Student: The target is an SRPBCC family protein from bacteria, with the sequence MKFSKEITINAPAEKVWDILAHKFTEVGSWARSIPHSVVNNEAQKVNNSPVGGRVCETSIGHISEEFIDYNEEGMTFSFKGVITSIMFSNVISTNTVEVIDENTSKVTVTPSIDLKVLGLLMYPLIRMSLSKTINEVLIDLKYFAENDRPSPEKLATQNNI

The starting minibinder is SNFLNAIRMALIPNFNLDELKEALVEIVGWRGVMERVLPRLQRMLKDGAAKSGEELKRLKEQIEAAKFVIKGWDENYEFVKREVEKAS

Predicted starting complex, target first:
Amino acid sequence: MKFSKEITINAPAEKVWDILAHKFTEVGSWARSIPHSVVNNEAQKVNNSPVGGRVCETSIGHISEEFIDYNEEGMTFSFKGVITSIMFSNVISTNTVEVIDENTSKVTVTPSIDLKVLGLLMYPLIRMSLSKTINEVLIDLKYFAENDRPSPEKLATQNNI
Amino acid sequence: SNFLNAIRMALIPNFNLDELKEALVEIVGWRGVMERVLPRLQRMLKDGAAKSGEELKRLKEQIEAAKFVIKGWDENYEFVKREVEKAS
């Protein structure tokens, strides 16, 4: 299963890249679906990446997300999701930032997942769930990059802490 | 089964009514893709497109996999339809 989601952000591409790549381990500060995130000190750096990976707290547990490709000049990276599942394997996400103009950028997220038999049975539901999660991350990234603070929806997830 | 329904529920725990209704549309769309694939594979089998015993085996396996997936996606549809009815 492979698809892409994109969003246009009214912020310079370098600012968006800083949030996504240089502050890779800080995703939990702005993404509503990730209450907490921290550096994965066990993950090896790739192509002079800022870190080797991150560990994210999610609704399905802790997921290690580890770089498999990193390109600073091209403003693109790919990471693998290290997870044990009866539905899917080989979880990869590719993230790209493109310059539109000096104050506008486009972010594209492209997940790629190999589905086991049970995952194939659940394919439409898995796709809908993943698509919703990625769209919410992109909306929260846009808000954070444009406003320098977490979205209201992200803050709402924190009010019950 | 209760096991499969538990997995289905774990995939959509925070879907609101509009998202549940959208899921019904998406399931029909994906089923429609597979409904076009299955007759093509069955025509290939009937027309003798498989030129070896290995190709014939793979073609038959693809046909059975397509039938299996269509049945599973119809069950997903019925599951989500019940969740829409509960939320309505």

Tutor: All structures and binding effects here are computed from modelled interfaces, not measured.

Student: What happens with the binder's Asn14 to His?

Tutor: It brings a large predicted loss. Either residue at this loop position makes a backbone hydrogen bond to the target's Lys132. The binder's Glu22 slips off the target's Met128, but that hardly explains so large a drop.

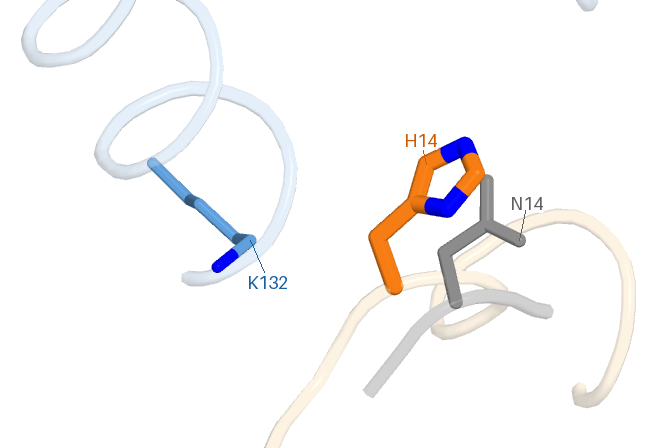
Asn14 to His near Lys132, with the old side chain gray, the new one orange and target residues blue. In every panel, a dashed line is a polar contact in that particular model; the discussion ignores those that don't recur across predictions.

Student: How about Ile27 to Tyr with Val69 to Pro?

Tutor: The pair is predicted to weaken binding greatly. Ile27, in helix 2, rests on the target's Pro124, and Val69, in helix 3, grazes the target's Leu120. The variant has no reliable pose. Tyrosine might crowd the interface, or proline might disrupt its helix.

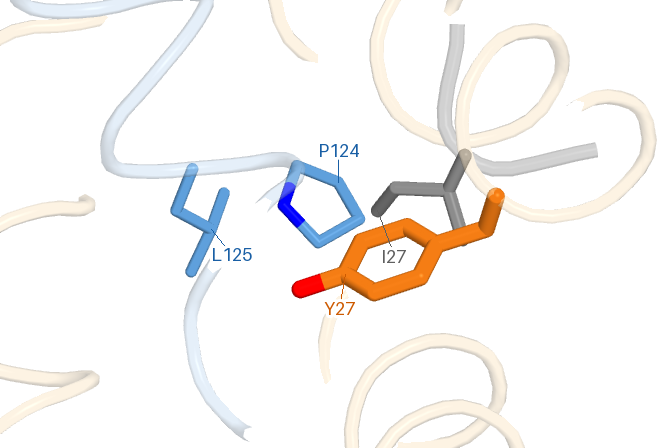
Ile27 to Tyr beside the target's Pro124 and Leu125.

Student: And Glu26 to Tyr with Ile27 to Val?

Tutor: This is expected to be a much weaker binder. Tyr26 extends glutamate's contact with the target's Met128 to Pro124 and Arg127, and Val27 still meets Pro124. However, the binder's Asn76 stops packing on the target's Leu125. Neither replacement can be blamed alone.

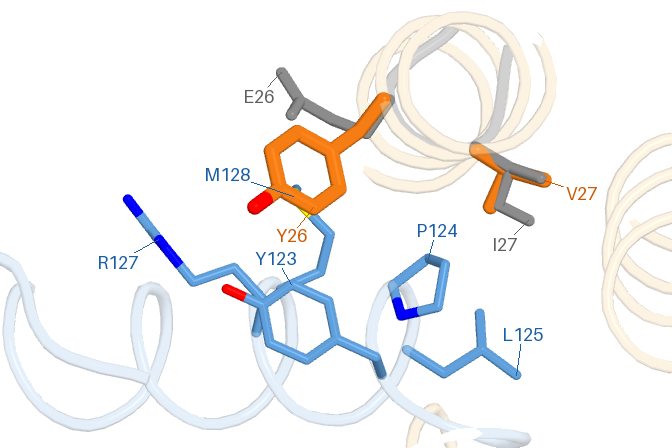
Glu26 to Tyr and Ile27 to Val by the target's Tyr123, Pro124, Leu125, Arg127 and Met128.

Student: What about Glu22 to Pro with Ala23 to Met?

Tutor: The predicted loss is large. In helix 2, Glu22 lies against the target's Met128 and Ala23 just brushes it, but the variant cannot be placed with confidence. Proline lacks the backbone hydrogen a helix needs, making it a plausible cause, though methionine may contribute.

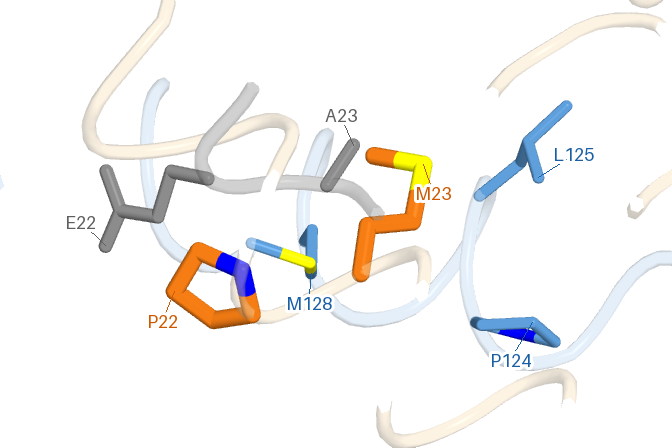
Glu22 to Pro and Ala23 to Met near the target's Pro124, Leu125 and Met128.

Student: And Glu22 to Asp?

Tutor: Predicted binding is about unchanged. The shorter aspartate keeps the charge but scarcely reaches the target's Met128, suggesting that this contact matters little. The starting design remains the running best.

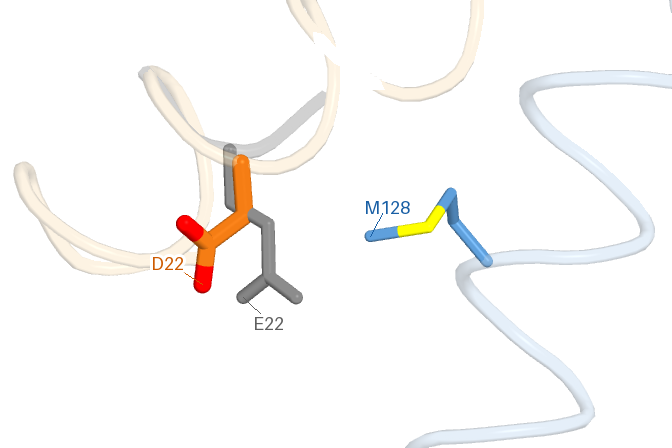
Glu22 to Asp beside the target's Met128.

Student: What does Phe15 to Tyr with Ile27 to Val do?

Tutor: It is predicted to weaken binding sharply. Phe15, in the loop, lies against the target's Met128, Ser129 and Lys132. Tyrosine loses Ser129, and the binder's Asn14 loses its hydrogen bond to Lys132. The added hydroxyl may displace the loop, but Val27, though still on the target's Pro124, has now appeared in both this loss and an earlier one.

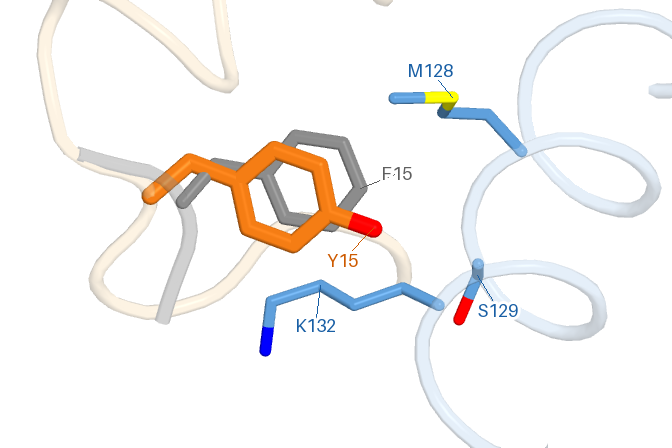
Phe15 to Tyr by the target's Met128, Ser129 and Lys132.

Student: How does Ala23 to Leu with Ala65 to Ile fare?

Tutor: It gives a predicted gain and becomes the running best. Where alanine only skimmed the target's Met128, Leu23 nestles against Pro124, Leu125 and Met128. Position 65, in helix 3, goes from no steady contact to meeting the target's Val117, and the binder's Ile12 picks up Leu125. The larger hydrophobic side chains probably fill gaps along this greasy target helix, though their shares are unknown.

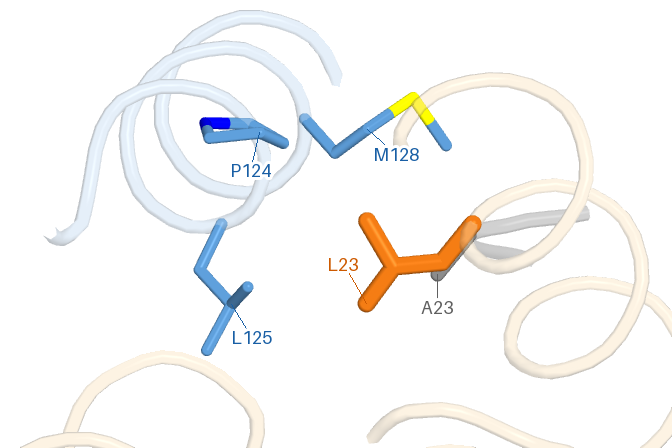
Ala23 to Leu beside the target's Pro124, Leu125 and Met128.

Student: What about Arg8 to Ile with Ile12 to Leu?

Tutor: A much weaker binder is expected. Arg8, in helix 1, lies along the target's Met122 and Leu125, and Ile12 touches Leu125 from the loop. No dependable pose emerges to show which replacement is responsible.

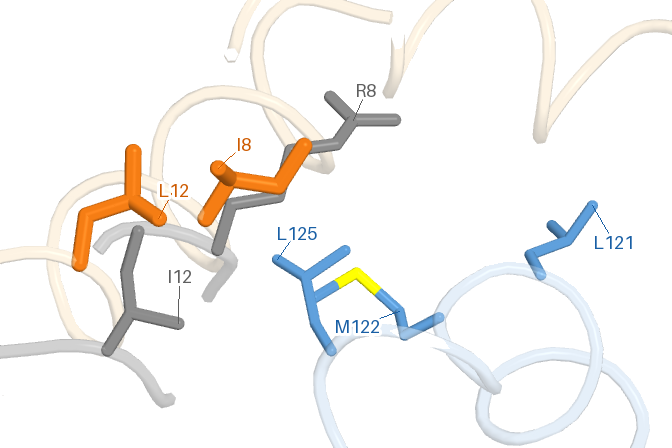
Arg8 to Ile and Ile12 to Leu near the target's Leu121, Met122 and Leu125.

Student: And Arg8 to Phe alone?

Tutor: That is also a large predicted loss, with the pose again uncertain. Arginine's flexible carbon chain can cover the target's Met122 and Leu125 while its charged tip stays in water. A rigid ring or a short, branched side chain may be unable to do the same.

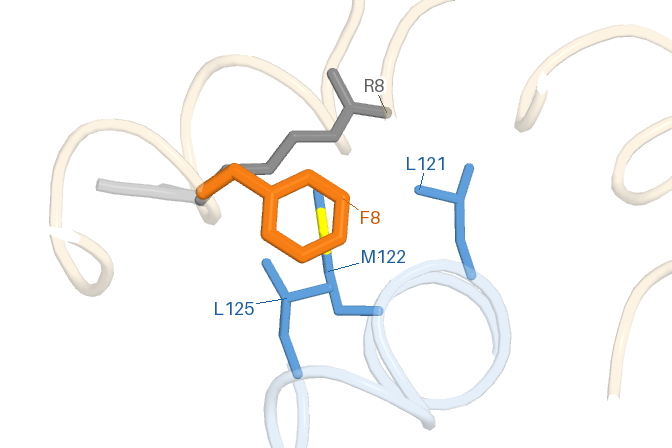
Arg8 to Phe, laid onto the earlier design's pose, by the target's Leu121, Met122 and Leu125.

Student: What comes of Glu26 to Arg with Pro39 to Lys?

Tutor: Together they are predicted to strengthen binding, and both enter the running best. Arg26 rests on the target's Met128 as glutamate did, and position 39 has no steady target contact either way. The binder's Trp30 gains Met128, while Ile65 and Val69 lose the target's Val117 and Leu120, respectively. These contacts give no clear explanation, although removing proline may steady helix 2.

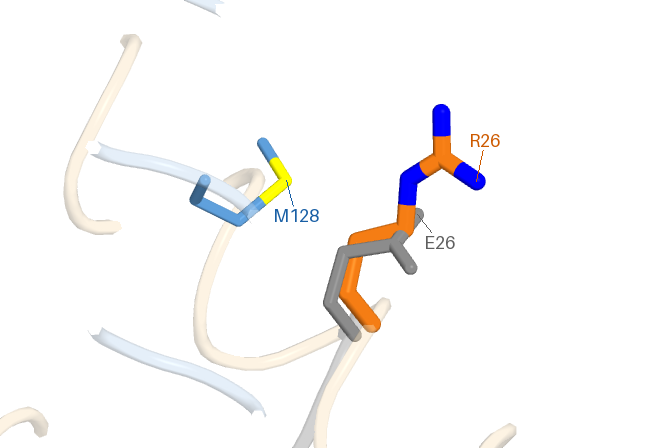
Glu26 to Arg beside the target's Met128.

Student: How about Leu11 to Lys with Glu19 to Ala?

Tutor: The predicted loss is severe. Leu11, in helix 1, sits among the target's Met87, Met122, Leu125 and Ile126, with a backbone hydrogen bond to Ser129. Glu19, in helix 2, forms a salt bridge with the target's Lys132. The variant has no trustworthy pose, and either putting a charge among hydrophobic residues or removing the bridge could be why.

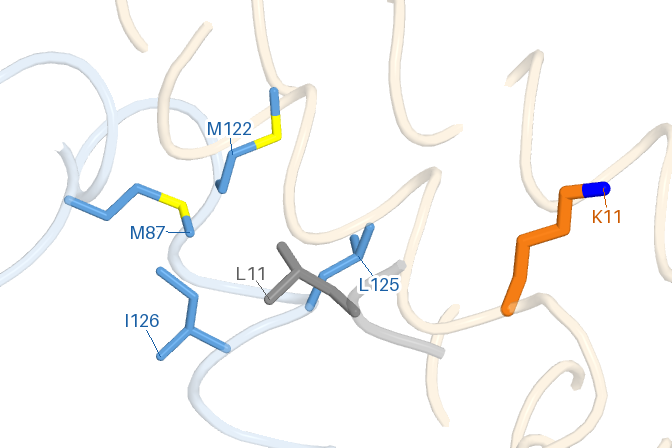
Leu11 to Lys, laid onto the earlier design's pose, among the target's Met87, Met122, Leu125 and Ile126.

Student: And Leu23 to Val with Gly72 to Phe?

Tutor: That variant is expected to be a weaker binder. Valine keeps the target's Met128 but loses Pro124 and Leu125. In helix 3, Phe72 covers the target's Leu121 and Met122, where glycine hardly touched Leu121. The binder's Ile12, Asn14 and Phe68 also lose contacts. Valine may be too short, or the new ring may push the partners apart.

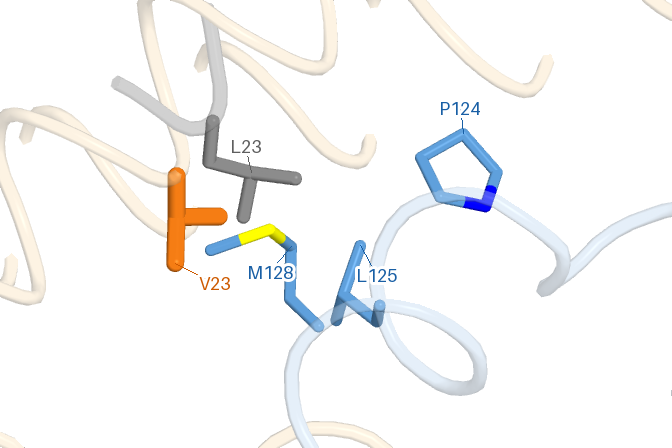
Leu23 to Val by the target's Pro124, Leu125 and Met128.

Student: What about Phe15 to Gln with Phe68 to Val?

Tutor: This is predicted to weaken binding. Gln15 gives up the ring's hold on the target's Met128, Ser129 and Lys132. Phe68, in helix 3, covered the target's Val117 and Leu121, whereas valine only grazes Leu121. Lost hydrophobic packing at either site could account for it.

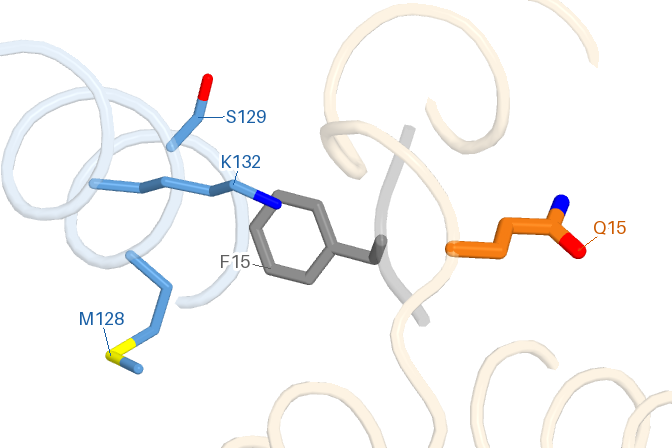
Phe15 to Gln near the target's Met128, Ser129 and Lys132.

Student: And Glu22 to Asn with Trp30 to Glu?

Tutor: There is no clear predicted change, so neither is kept. Asn22 hardly reaches the target's Met128. In helix 2, Trp30 spanned the target's Tyr123, Pro124, Arg127 and Met128, while glutamate keeps only Tyr123. The binder's Leu23 loses Pro124, and Arg26 settles against Arg127 despite their like charges. The contacts don't explain this tolerance, but the tryptophan seems replaceable here.

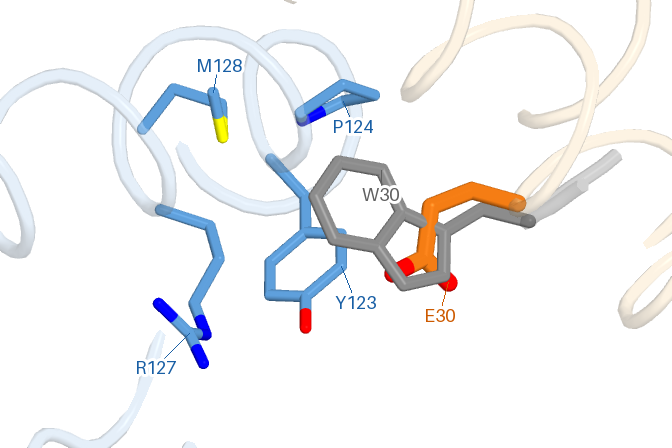
Trp30 to Glu by the target's Tyr123, Pro124, Arg127 and Met128.

Student: What does Trp73 to Ser do?

Tutor: It yields a predicted gain and joins the running best. Trp73, in helix 3, packed against the target's Leu121, Tyr123 and Pro124 and hydrogen-bonded to the backbone of Leu120 and Leu121. Serine merely brushes Leu121. Elsewhere, the binder's Phe3 gains the target's Ile86 and Ile27 gains Leu125, although Trp30 loses Arg127 and Met128, and Arg26 nears the like-charged Arg127. Removing the bulky ring may let the rest of the binder seat better.

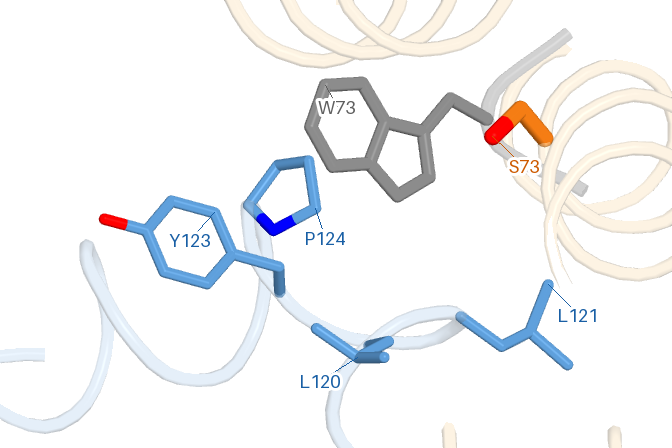
Trp73 to Ser beside the target's Leu120, Leu121, Tyr123 and Pro124.

Student: How about Leu11 to Tyr?

Tutor: Predicted binding stays about level, and leucine is retained. Tyrosine keeps the target's Met87, Leu125 and Ile126, loses Met122, and packs on Ser129 in place of the hydrogen bond. The binder's Phe3 and Ile7 gain the target's Leu118, and Leu4 gains Leu121, while Arg8, Ile12 and Ile27 lose Leu125. These shifts seem to cancel out.

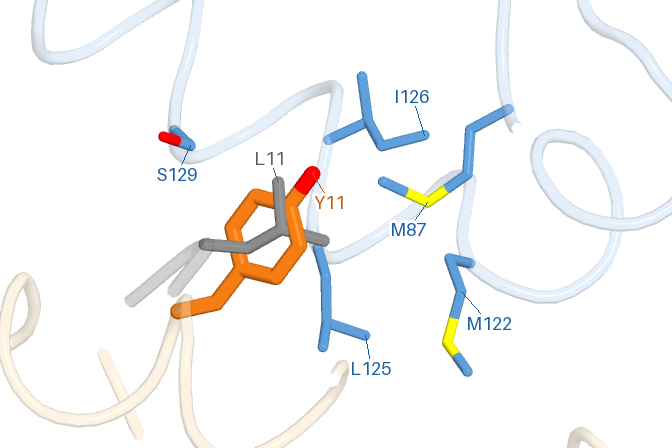
Leu11 to Tyr among the target's Met87, Met122, Leu125, Ile126 and Ser129.

Student: And Ile12 to Phe with Trp30 to Ile?

Tutor: A large loss is predicted. Ile12 touches the target's Leu125, while Trp30 lies on Tyr123 and Pro124 and hydrogen-bonds to the backbone of Leu120. The variant's placement is unreliable. The earlier tolerance of Glu30 casts suspicion on Phe12, but Trp30 may matter more now that Trp73 is gone.

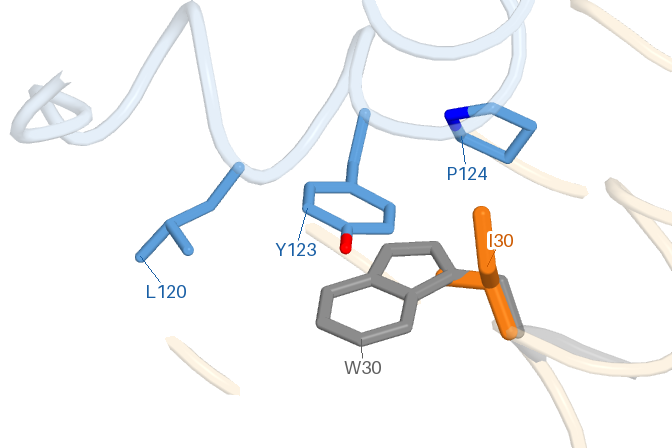
Trp30 to Ile, laid onto the earlier design's pose, near the target's Leu120, Tyr123 and Pro124.

Student: Which design is best overall?

Tutor: The one carrying Ala23 to Leu, Glu26 to Arg, Pro39 to Lys, Ala65 to Ile and Trp73 to Ser. It has a confidently modelled interface and is expected to be a much stronger binder than the start. Its sequence is SNFLNAIRMALIPNFNLDELKELLVRIVGWRGVMERVLKRLQRMLKDGAAKSGEELKRLKEQIEIAKFVIKGSDENYEFVKREVEKAS

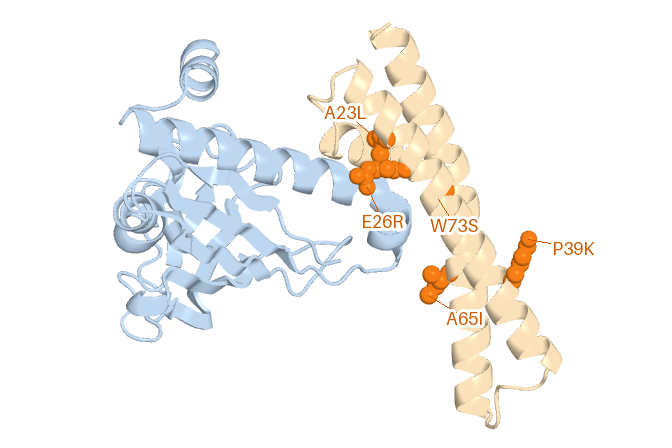
The final complex, with the target pale blue, the binder pale orange and side chains that differ from the start as orange spheres.

Student: So what does this target want from a binder?

Tutor: The predictions favor hydrophobic cover for the target's helical stretch from Val117 to Met128 and its loop residues Ile86 and Met87. The binder supplies this through Phe3, Leu4, Ile7, Leu11 and Ile12, then Leu23, Ile27 and Trp30, and finally Ile65, Phe68 and Val69. Position 11 accepts leucine or tyrosine, position 8 favors arginine over phenylalanine, and position 73 favors small serine over tryptophan.

At the target's Lys132, the favored design keeps Asn14's backbone hydrogen bond, Phe15's ring and Glu19's salt bridge, while its Asn76 hydrogen-bonds to the backbone of the target's Leu121. Position 22 tolerates shorter polar side chains.

The predictions most directly disfavor His14 and Phe8. Paired replacements also suggest avoiding proline in helices, charge at position 11, and smaller side chains at 23, 27 and 68. Fit appears to matter more than sheer contact.